The binder covers a largely helical surface of a YwgA family protein from Desulfitobacterium. Here the target's N-terminal methionine and phenylalanine join leucine, valine and aromatic side chains in a nonpolar patch bordered by charged residues.

Target sequence: MFKGESYLLEILTSVGDIKGRKKFQKIVHLLENKGMEPIYRYKYHHYGPYSSDLQLEIDLLVHKGLVKEEFENGTYSYKITDKGTEFKEKVSAYNNINIDKDLLIKLNEKDASFLELLSTYVFLRDYGRSEDEAKEETLKLKPHLKGYMDKVLSFYRESLLN

The starting design is an 86-residue minibinder: SKKDKELKNLAYYAADLLKGYLEVKGFDVDAKYKLKIEKGKKPDLTLEVYAKDYLDPDLIRAARKMVAKRVDPNVFNVKIEFLLRN

The predicted pose of the binder on its target:
Amino acid sequence: MFKGESYLLEILTSVGDIKGRKKFQKIVHLLENKGMEPIYRYKYHHYGPYSSDLQLEIDLLVHKGLVKEEFENGTYSYKITDKGTEFKEKVSAYNNINIDKDLLIKLNEKDASFLELLSTYVFLRDYGRSEDEAKEETLKLKPHLKGYMDKVLSFYRESLLN
Amino acid sequence: SKKDKELKNLAYYAADLLKGYLEVKGFDVDAKYKLKIEKGKKPDLTLEVYAKDYLDPDLIRAARKMVAKRVDPNVFNVKIEFLLRN
């Protein structure tokens, strides 16, 4: 019952807020890659992997007042509301939500450029690219982010492979 | 009972989220629910959408899929009715 909503509301509860529209997309994508229940389908877009189904669900939660979207200092912030907490609690008996909260916190601490590069690399690996192929193609797609690449590969090996 | 109150909350949220979905798609609708709880039977949930204009069949199909992803058939026997209002 309301599984996608429950996952998104639990994510926001666990980290307090997420600062960035695209960041929310990247965090969910990477959590699913690490073994969170796959709910959304991703396609490659201008800013990396993107799910229109996920964006629609975020927009619906904002529209119904379960999530608050605020524009502050040039970026969007997403936070669960009291109404969202009530919804999550009232449906909790019908969902078994399993989120790697340590990974979630680590991902939310990264900036958007790091997550854009990481999500692109992960997307290519999921489509069958080797490590070297995925690295090379990621850098071709995002040459302006190459300074992040070593940190992204280290994070992937330490946090996403196991 | 506590179980009946939980079922009413879920029915309300299903109707409310269906309304919100159609509003995000650009349609001004109302949505209500009818819940029939009988001992020993799976509850019947009817979601009723009231619109001033005919909704496109593709939109209706998408709305049915949206509800099917969110409302567990093991919890409710779900029916959705699209009704025209003046």

Its first helix lies across this patch, from the target's Tyr94 to its His63, while the second helix and the following loop meet the target's N-terminus. Every structure and effect described here comes from comparing computed models, and none is measured. Each candidate is built on the best design so far, the working design.

## Candidate 1: positions 14, 24 and 70

Ala14→Trp, Val24→Met and Arg70→Tyr come together. Ala14 grazes the target's Phe2 and Val24 rests against its His63. Arg70 lies against target Phe2, shares a backbone hydrogen bond with it, and forms salt bridges to Glu5 and Glu57.

With these changes, predicted binding appears diminished, so the starting design stays. Trp14 reaches target Met1 and Phe2, and Met24 adds Asp59 and Leu60, but Tyr70 holds only Glu57. Losing the arginine's network plausibly outweighs the added packing, though its effect is not isolated.

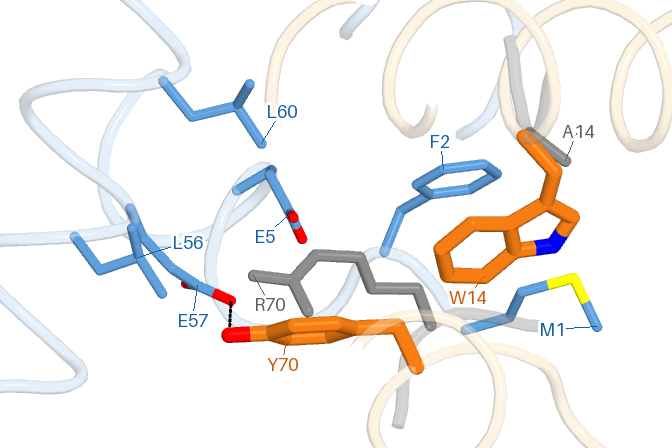
Arg70→Tyr and Ala14→Trp, with old side chains gray, new ones orange, and target residues including Met1, Phe2, Glu5 and Glu57 blue. Dashes in these pictures mark polar contacts in a single prediction; the text follows the consensus of the predictions, so the two can differ.

## Candidate 2: position 13

Tyr13→Ile replaces a first-helix ring lying against the target's Phe2, Phe87 and Lys90.

Carrying isoleucine, the binder is greatly improved in predicted binding and becomes the working design. Ile13 keeps the same partners, while Leu17 gains target Glu5 and Val24 gains target Asp59. A wholly nonpolar side chain probably suits these phenylalanines better than one bearing a hydroxyl.

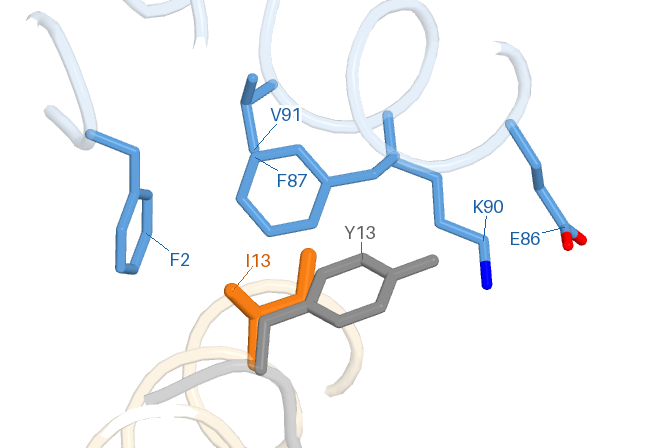
Tyr13→Ile beside the target's Phe2, Phe87 and Lys90.

## Candidate 3: position 50

Tyr50→Phe removes a hydroxyl from the binder's second strand, at a site without lasting target contact.

The model estimates that this leaves binding much the same, and tyrosine stays. Phe50 does not engage the target either, which likely explains the indifference.

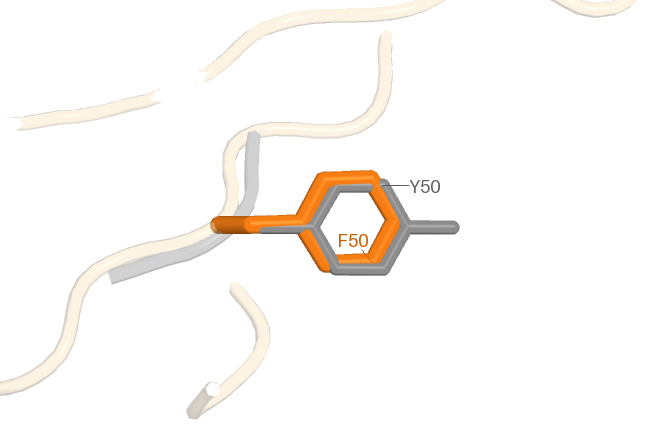
Tyr50→Phe, with no target residue near enough to draw.

## Candidate 4: position 10

Leu10→Ile reshapes a first-helix side chain nestled against the target's Met1, Phe2 and Tyr94.

In its presence, modelled binding appears unaffected, and leucine is retained. Ile10 keeps those partners and adds target Val91, but binder Glu6 loses its hydrogen bond to Tyr94. Either isomer seems to serve this nonpolar site.

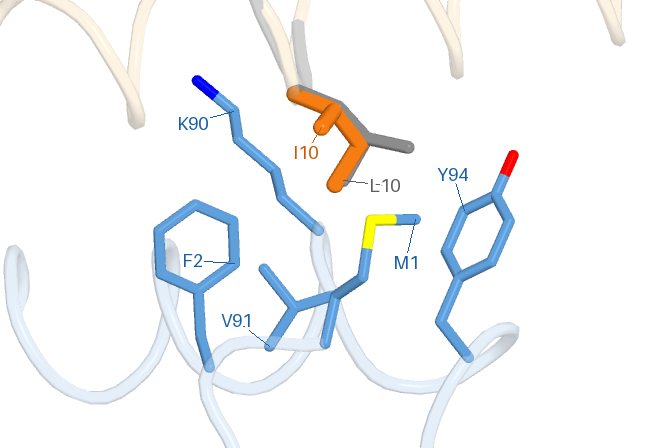
Leu10→Ile among the target's Met1, Phe2, Val91 and Tyr94.

## Candidate 5: position 9

Asn9→Asp puts a charge on a first-helix residue that leans against the target's Lys90.

With aspartate, the binder is predicted to bind better than the working design, and replaces it. Asp9 still leans on that lysine. Attraction between opposite charges is a reasonable explanation, although no salt bridge appears.

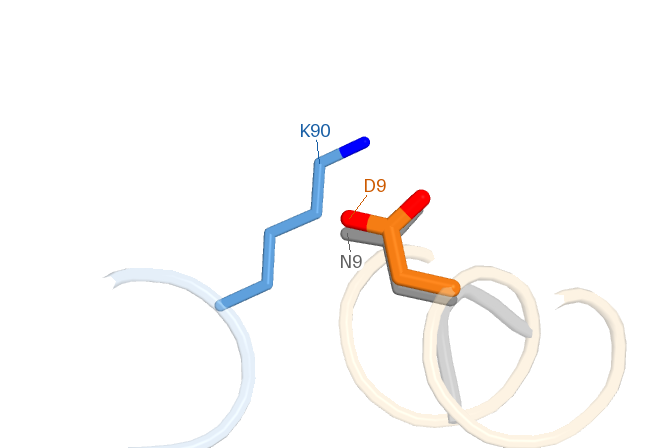
Asn9→Asp next to the target's Lys90.

## Candidate 6: positions 6, 60 and 66

Glu6→Gln in the first helix accompanies Ile60→Lys and Met66→Phe in the second. Glu6 hydrogen-bonds to the target's Tyr94, binder Ile60 has no regular target partner, and Met66 brushes target Leu60.

The model estimates that the trio boosts binding, and all three enter the working design. Gln6 keeps the hydrogen bond and also lies against Tyr94, Lys60 stays off the interface, and Phe66 skims target Phe2. The binder's Leu17, Tyr21 and Lys65 pick up target Lys64, Leu60 and Asp53 respectively, while Val71 leaves target Met1. The helices may sit more snugly, but no single change can take the credit.

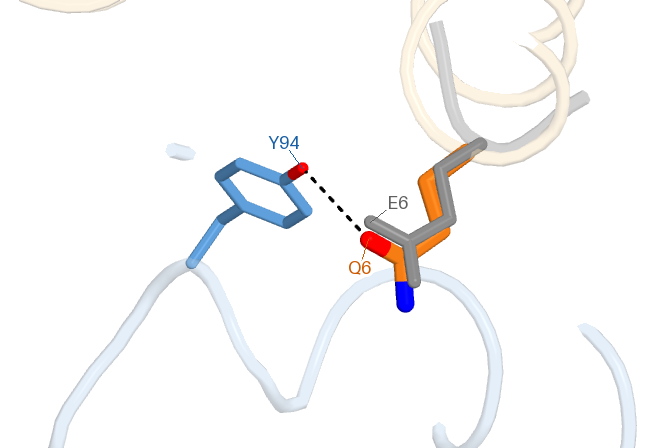
Glu6→Gln beside the target's Tyr94.

## Candidate 7: positions 7, 16 and 21

Leu7→Thr, Asp16→Pro and Tyr21→Gln all fall in the first helix. Leu7 just reaches target Tyr94, Asp16 forms a salt bridge with target Lys64, and Tyr21 covers target Leu60.

With all three present, computed binding appears sharply diminished, and they are dropped. Thr7 loses contact and Pro16 only grazes Lys64, though Gln21 retains Leu60 and hydrogen-bonds to the target's Leu56 backbone. Binder Gln6, Asp9 and Leu10 also shed contacts. Proline may distort the helix as well as removing the salt bridge.

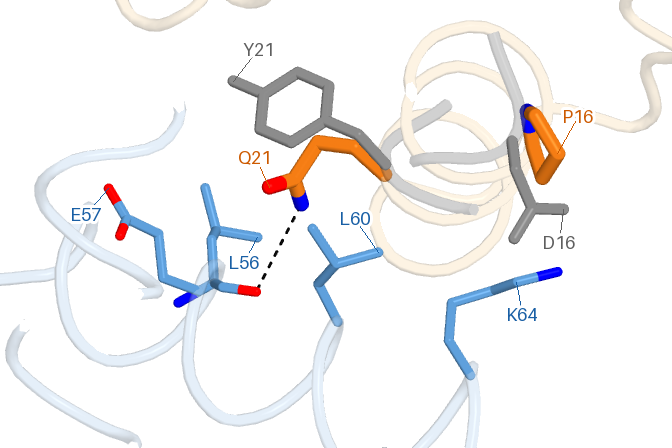
Tyr21→Gln and Asp16→Pro near the target's Leu56, Leu60 and Lys64.

## Candidate 8: position 20

Gly20→Ser adds a side chain where the first helix passes lightly over the target's Leu60, His63 and Lys64.

Carrying serine, the binder is severely impaired in predicted binding, so glycine stays. Ser20 touches and hydrogen-bonds to Lys64, but Leu17 loses target Glu5 and Lys64, and Lys65 loses its bridge to target Asp53. Some packing is gained elsewhere, yet even this small side chain probably pushes the helix out of its seat.

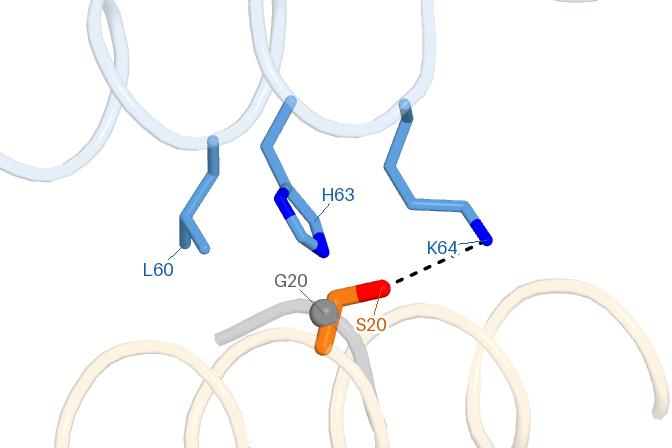
Gly20→Ser facing the target's Leu60, His63 and Lys64.

## Candidate 9: position 65

Lys65→Glu reverses a second-helix charge that pairs with the target's Asp53.

The model estimates essentially no change in binding, and lysine remains. Glu65 finds no lasting partner. The lost salt bridge is presumably worth little, as is common where water competes for both charges.

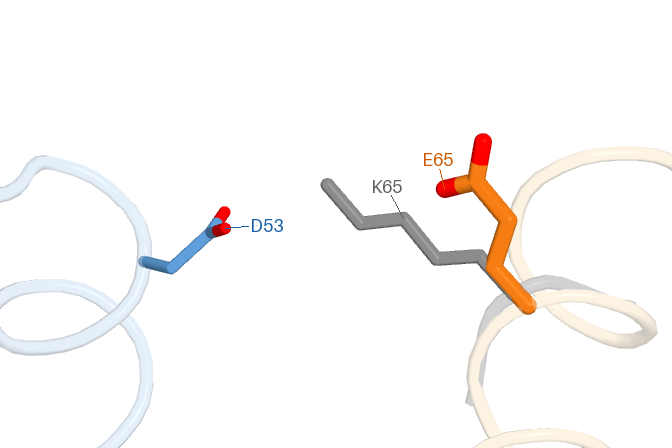
Lys65→Glu near the target's Asp53.

## Candidate 10: position 24

Val24→Phe enlarges a residue late in the first helix that touches the target's Leu56, Asp59 and His63.

With the ring present, predicted binding appears weaker, and valine is kept. Phe24 trades Leu56 for target Leu60, which binder Tyr21 relinquishes. Leu17 loses target Glu5, and Gln6 its hydrogen bond to target Tyr94. The extra bulk may shift the whole helix.

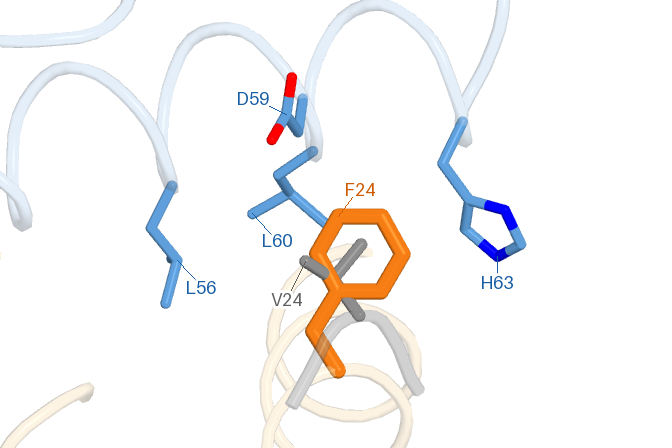
Val24→Phe against the target's Leu56, Asp59, Leu60 and His63.

## Candidate 11: positions 13, 21 and 76

Ile13→Pro, Tyr21→Met and Phe76→Val are combined. Ile13 meets target Phe2, Phe87 and Lys90, Tyr21 meets target Leu60, and the loop residue Phe76 meets target Met1.

So altered, the binder is predicted to bind less well than the working design, which stands. Pro13 keeps only Phe87, Val76 disengages, and Met21 adds target Leu56. Arg70 also loses its backbone hydrogen bond to target Phe2. Helix strain and thinner coverage of the target's N-terminus could both contribute.

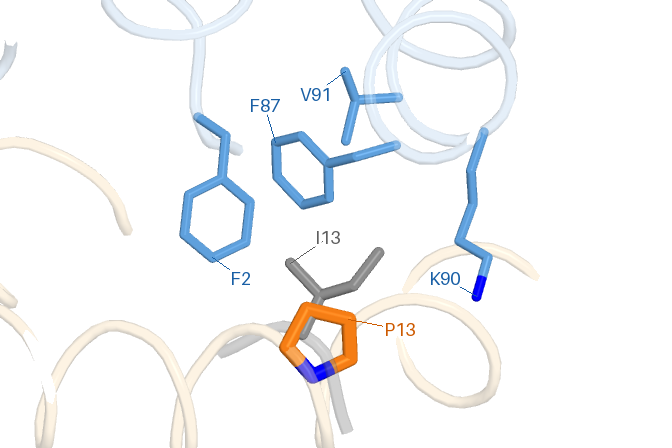
Ile13→Pro beside the target's Phe2, Phe87 and Lys90.

## Candidate 12: positions 9, 69 and 76

The changes are Asp9→Ser, Lys69→Tyr and Phe76→Asp. Asp9 touches target Lys90, Lys69 in the second helix skims target Ile39 and Asp53, and Phe76 covers target Met1.

The model estimates that together they greatly diminish binding, and none is kept. No replacement holds a consistent target contact, and Gln6 loses its hydrogen bond to target Tyr94. Removing an acid near lysine and introducing one near methionine are both plausible costs.

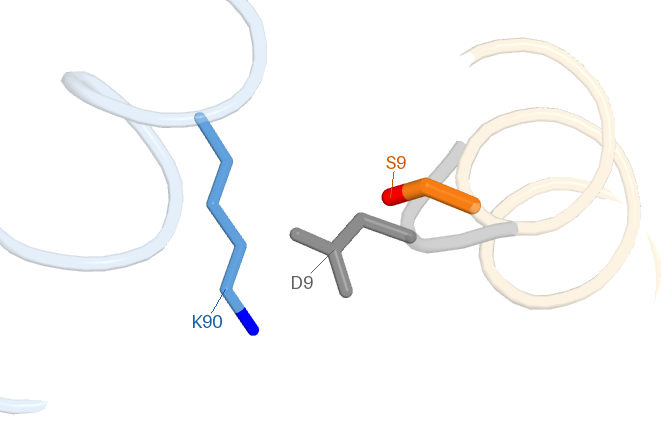
Asp9→Ser next to the target's Lys90.

## Candidate 13: position 13

Ile13→Thr puts a smaller, hydroxyl-bearing residue where isoleucine meets the target's Phe2, Phe87 and Lys90.

In threonine's presence, modelled binding appears reduced, so isoleucine stays. Thr13 keeps the phenylalanines but loses Lys90, and binder Leu10, Leu17 and Val75 also lose packing. Threonine branches as isoleucine does, which suggests that nonpolar bulk matters more than branching.

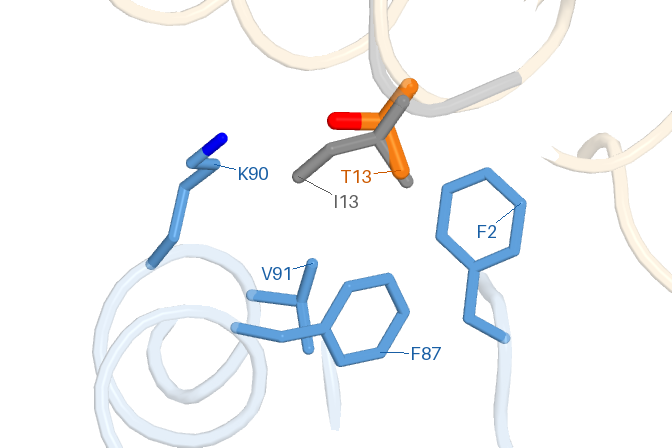
Ile13→Thr among the target's Phe2, Phe87, Lys90 and Val91.

## Candidate 14: position 13

Ile13→Leu moves the branch point of the side chain touching target Phe2, Phe87 and Lys90.

Carrying leucine, the binder is about unchanged in predicted binding, and the working design stands. Leu13 preserves all those contacts, so the exact shape seems secondary.

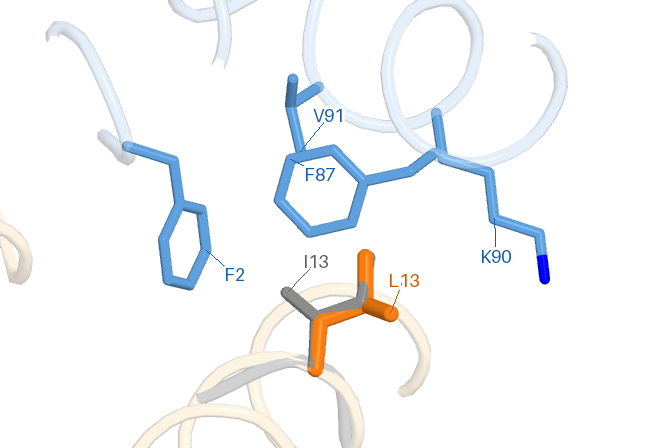
Ile13→Leu against the target's Phe2, Phe87 and Lys90.

## Candidate 15: position 16

Asp16→Gln neutralizes the salt-bridge partner of the target's Lys64.

The model estimates that binding hardly moves, and aspartate remains. Gln16 hydrogen-bonds to the same lysine, while contacts elsewhere come and go. A neutral polar partner apparently suffices, making charge loss alone an unlikely explanation for candidate 7.

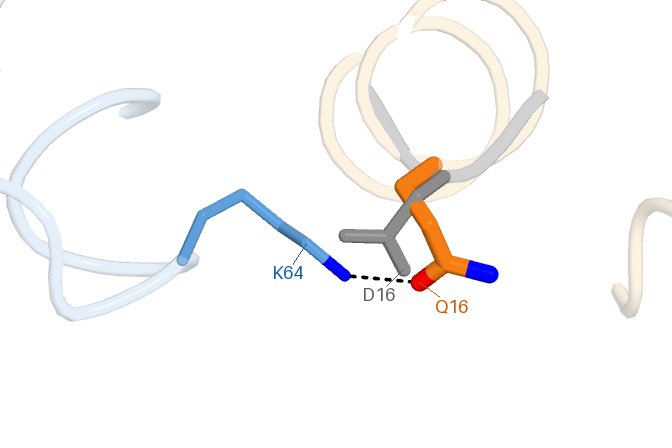
Asp16→Gln beside the target's Lys64.

## Candidate 16: positions 6, 13 and 68

Gln6→Glu, Ile13→Phe and Ala68→Lys arrive together. Gln6 lies against and hydrogen-bonds to target Tyr94, Ile13 touches target Phe2, Phe87 and Lys90, and Ala68 in the second helix has no regular target partner.

With these in place, predicted binding appears unaffected, and none is adopted. Glu6 keeps just the hydrogen bond, Phe13 adds target Val91, and Lys68 remains unengaged. A ring seems tolerable at position 13, hinting that the original tyrosine's drawback is its hydroxyl, though the changes could offset one another.

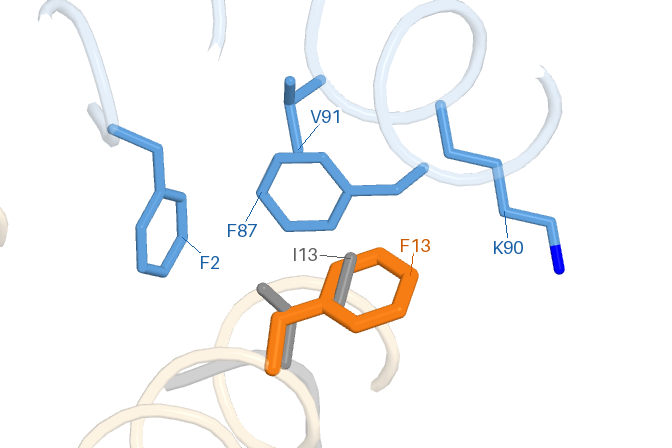
Ile13→Phe among the target's Phe2, Phe87, Lys90 and Val91.

## Candidate 17: positions 13, 16 and 17

Ile13→Leu, Asp16→Glu and Leu17→Phe alter the middle of the first helix. Ile13 meets target Phe2, Phe87 and Lys90, and Asp16 pairs with target Lys64. Leu17 sits among the target's Phe2, Glu5, Leu60, Lys64 and Phe87.

Bearing all three, the binder is impaired in computed binding and is set aside. Leu13 keeps its partners and Glu16 the salt bridge. Phe17 leaves Lys64 and reaches target Leu61 and Leu66, while binder Gln6, Tyr21 and Lys65 lose interactions. Since Leu13 alone is neutral, crowding by the ring is a likely cause, though Glu16 cannot be excluded.

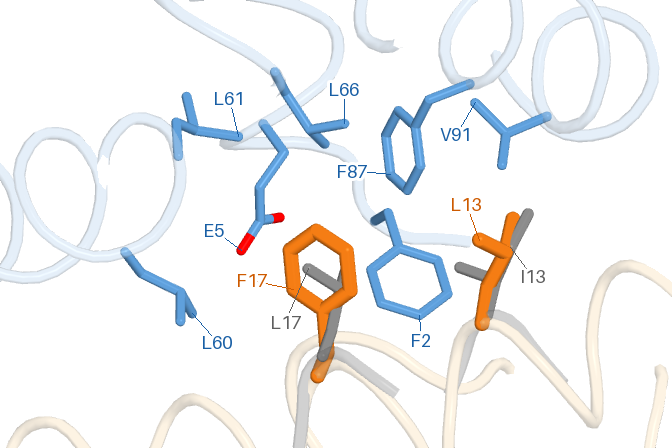
Leu17→Phe and Ile13→Leu with the target's Phe2, Leu60, Leu61, Leu66 and Phe87.

## Candidate 18: position 13

Ile13→Gln brings an amide to isoleucine's place against the target's Phe2, Phe87 and Lys90.

The model estimates that this weakens binding, and isoleucine stays. Gln13 touches both phenylalanines but loses Lys90, as threonine does. Shielding a polar group from water here probably carries a cost that the rings cannot repay.

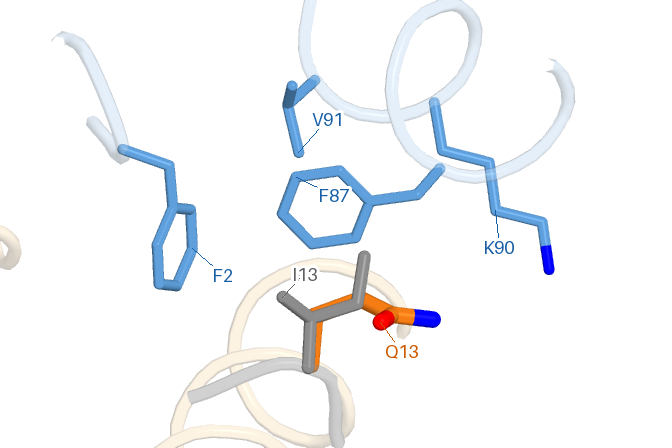
Ile13→Gln facing the target's Phe2, Phe87 and Lys90.

## The resulting design

The best design overall is candidate 6, carrying Glu6→Gln, Asn9→Asp, Tyr13→Ile, Ile60→Lys and Met66→Phe. Its interface is modelled with confidence, and it is predicted to bind far better than the start.

Final sequence: SKKDKQLKDLAYIAADLLKGYLEVKGFDVDAKYKLKIEKGKKPDLTLEVYAKDYLDPDLKRAARKFVAKRVDPNVFNVKIEFLLRN

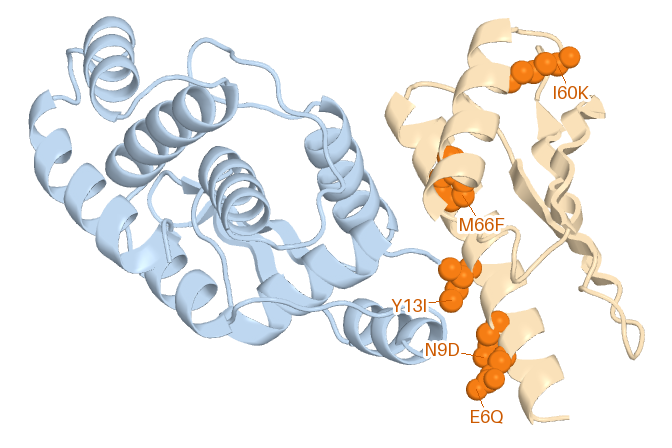
The final complex, with the target pale blue, the binder pale orange and side chains that differ from the start as orange spheres.

The predictions favor an unbroken helix presenting a nonpolar face to the target's Met1, Phe2, Leu60 and Phe87. On the binder, that means leucine or isoleucine at 10 and 13, probably leucine at 17, glycine at 20 and a compact valine at 24. Around that face, they favor aspartate at 9 near target Lys90, and aspartate or glutamine at 16 for target Lys64. The best design also keeps a hydrogen-bonding residue at 6 for target Tyr94, Arg70 for target Glu5 and Glu57, and Phe76 over target Met1, though these positions are tested only in combination.

They disfavor polar groups at 13, extra bulk at 20 or 24 and, less certainly, a ring at 17 or proline within the helix. Binder positions 50 and 65 tolerate the changes tried. In these models, a new contact is seldom worth having if it unsettles the rest of the helix.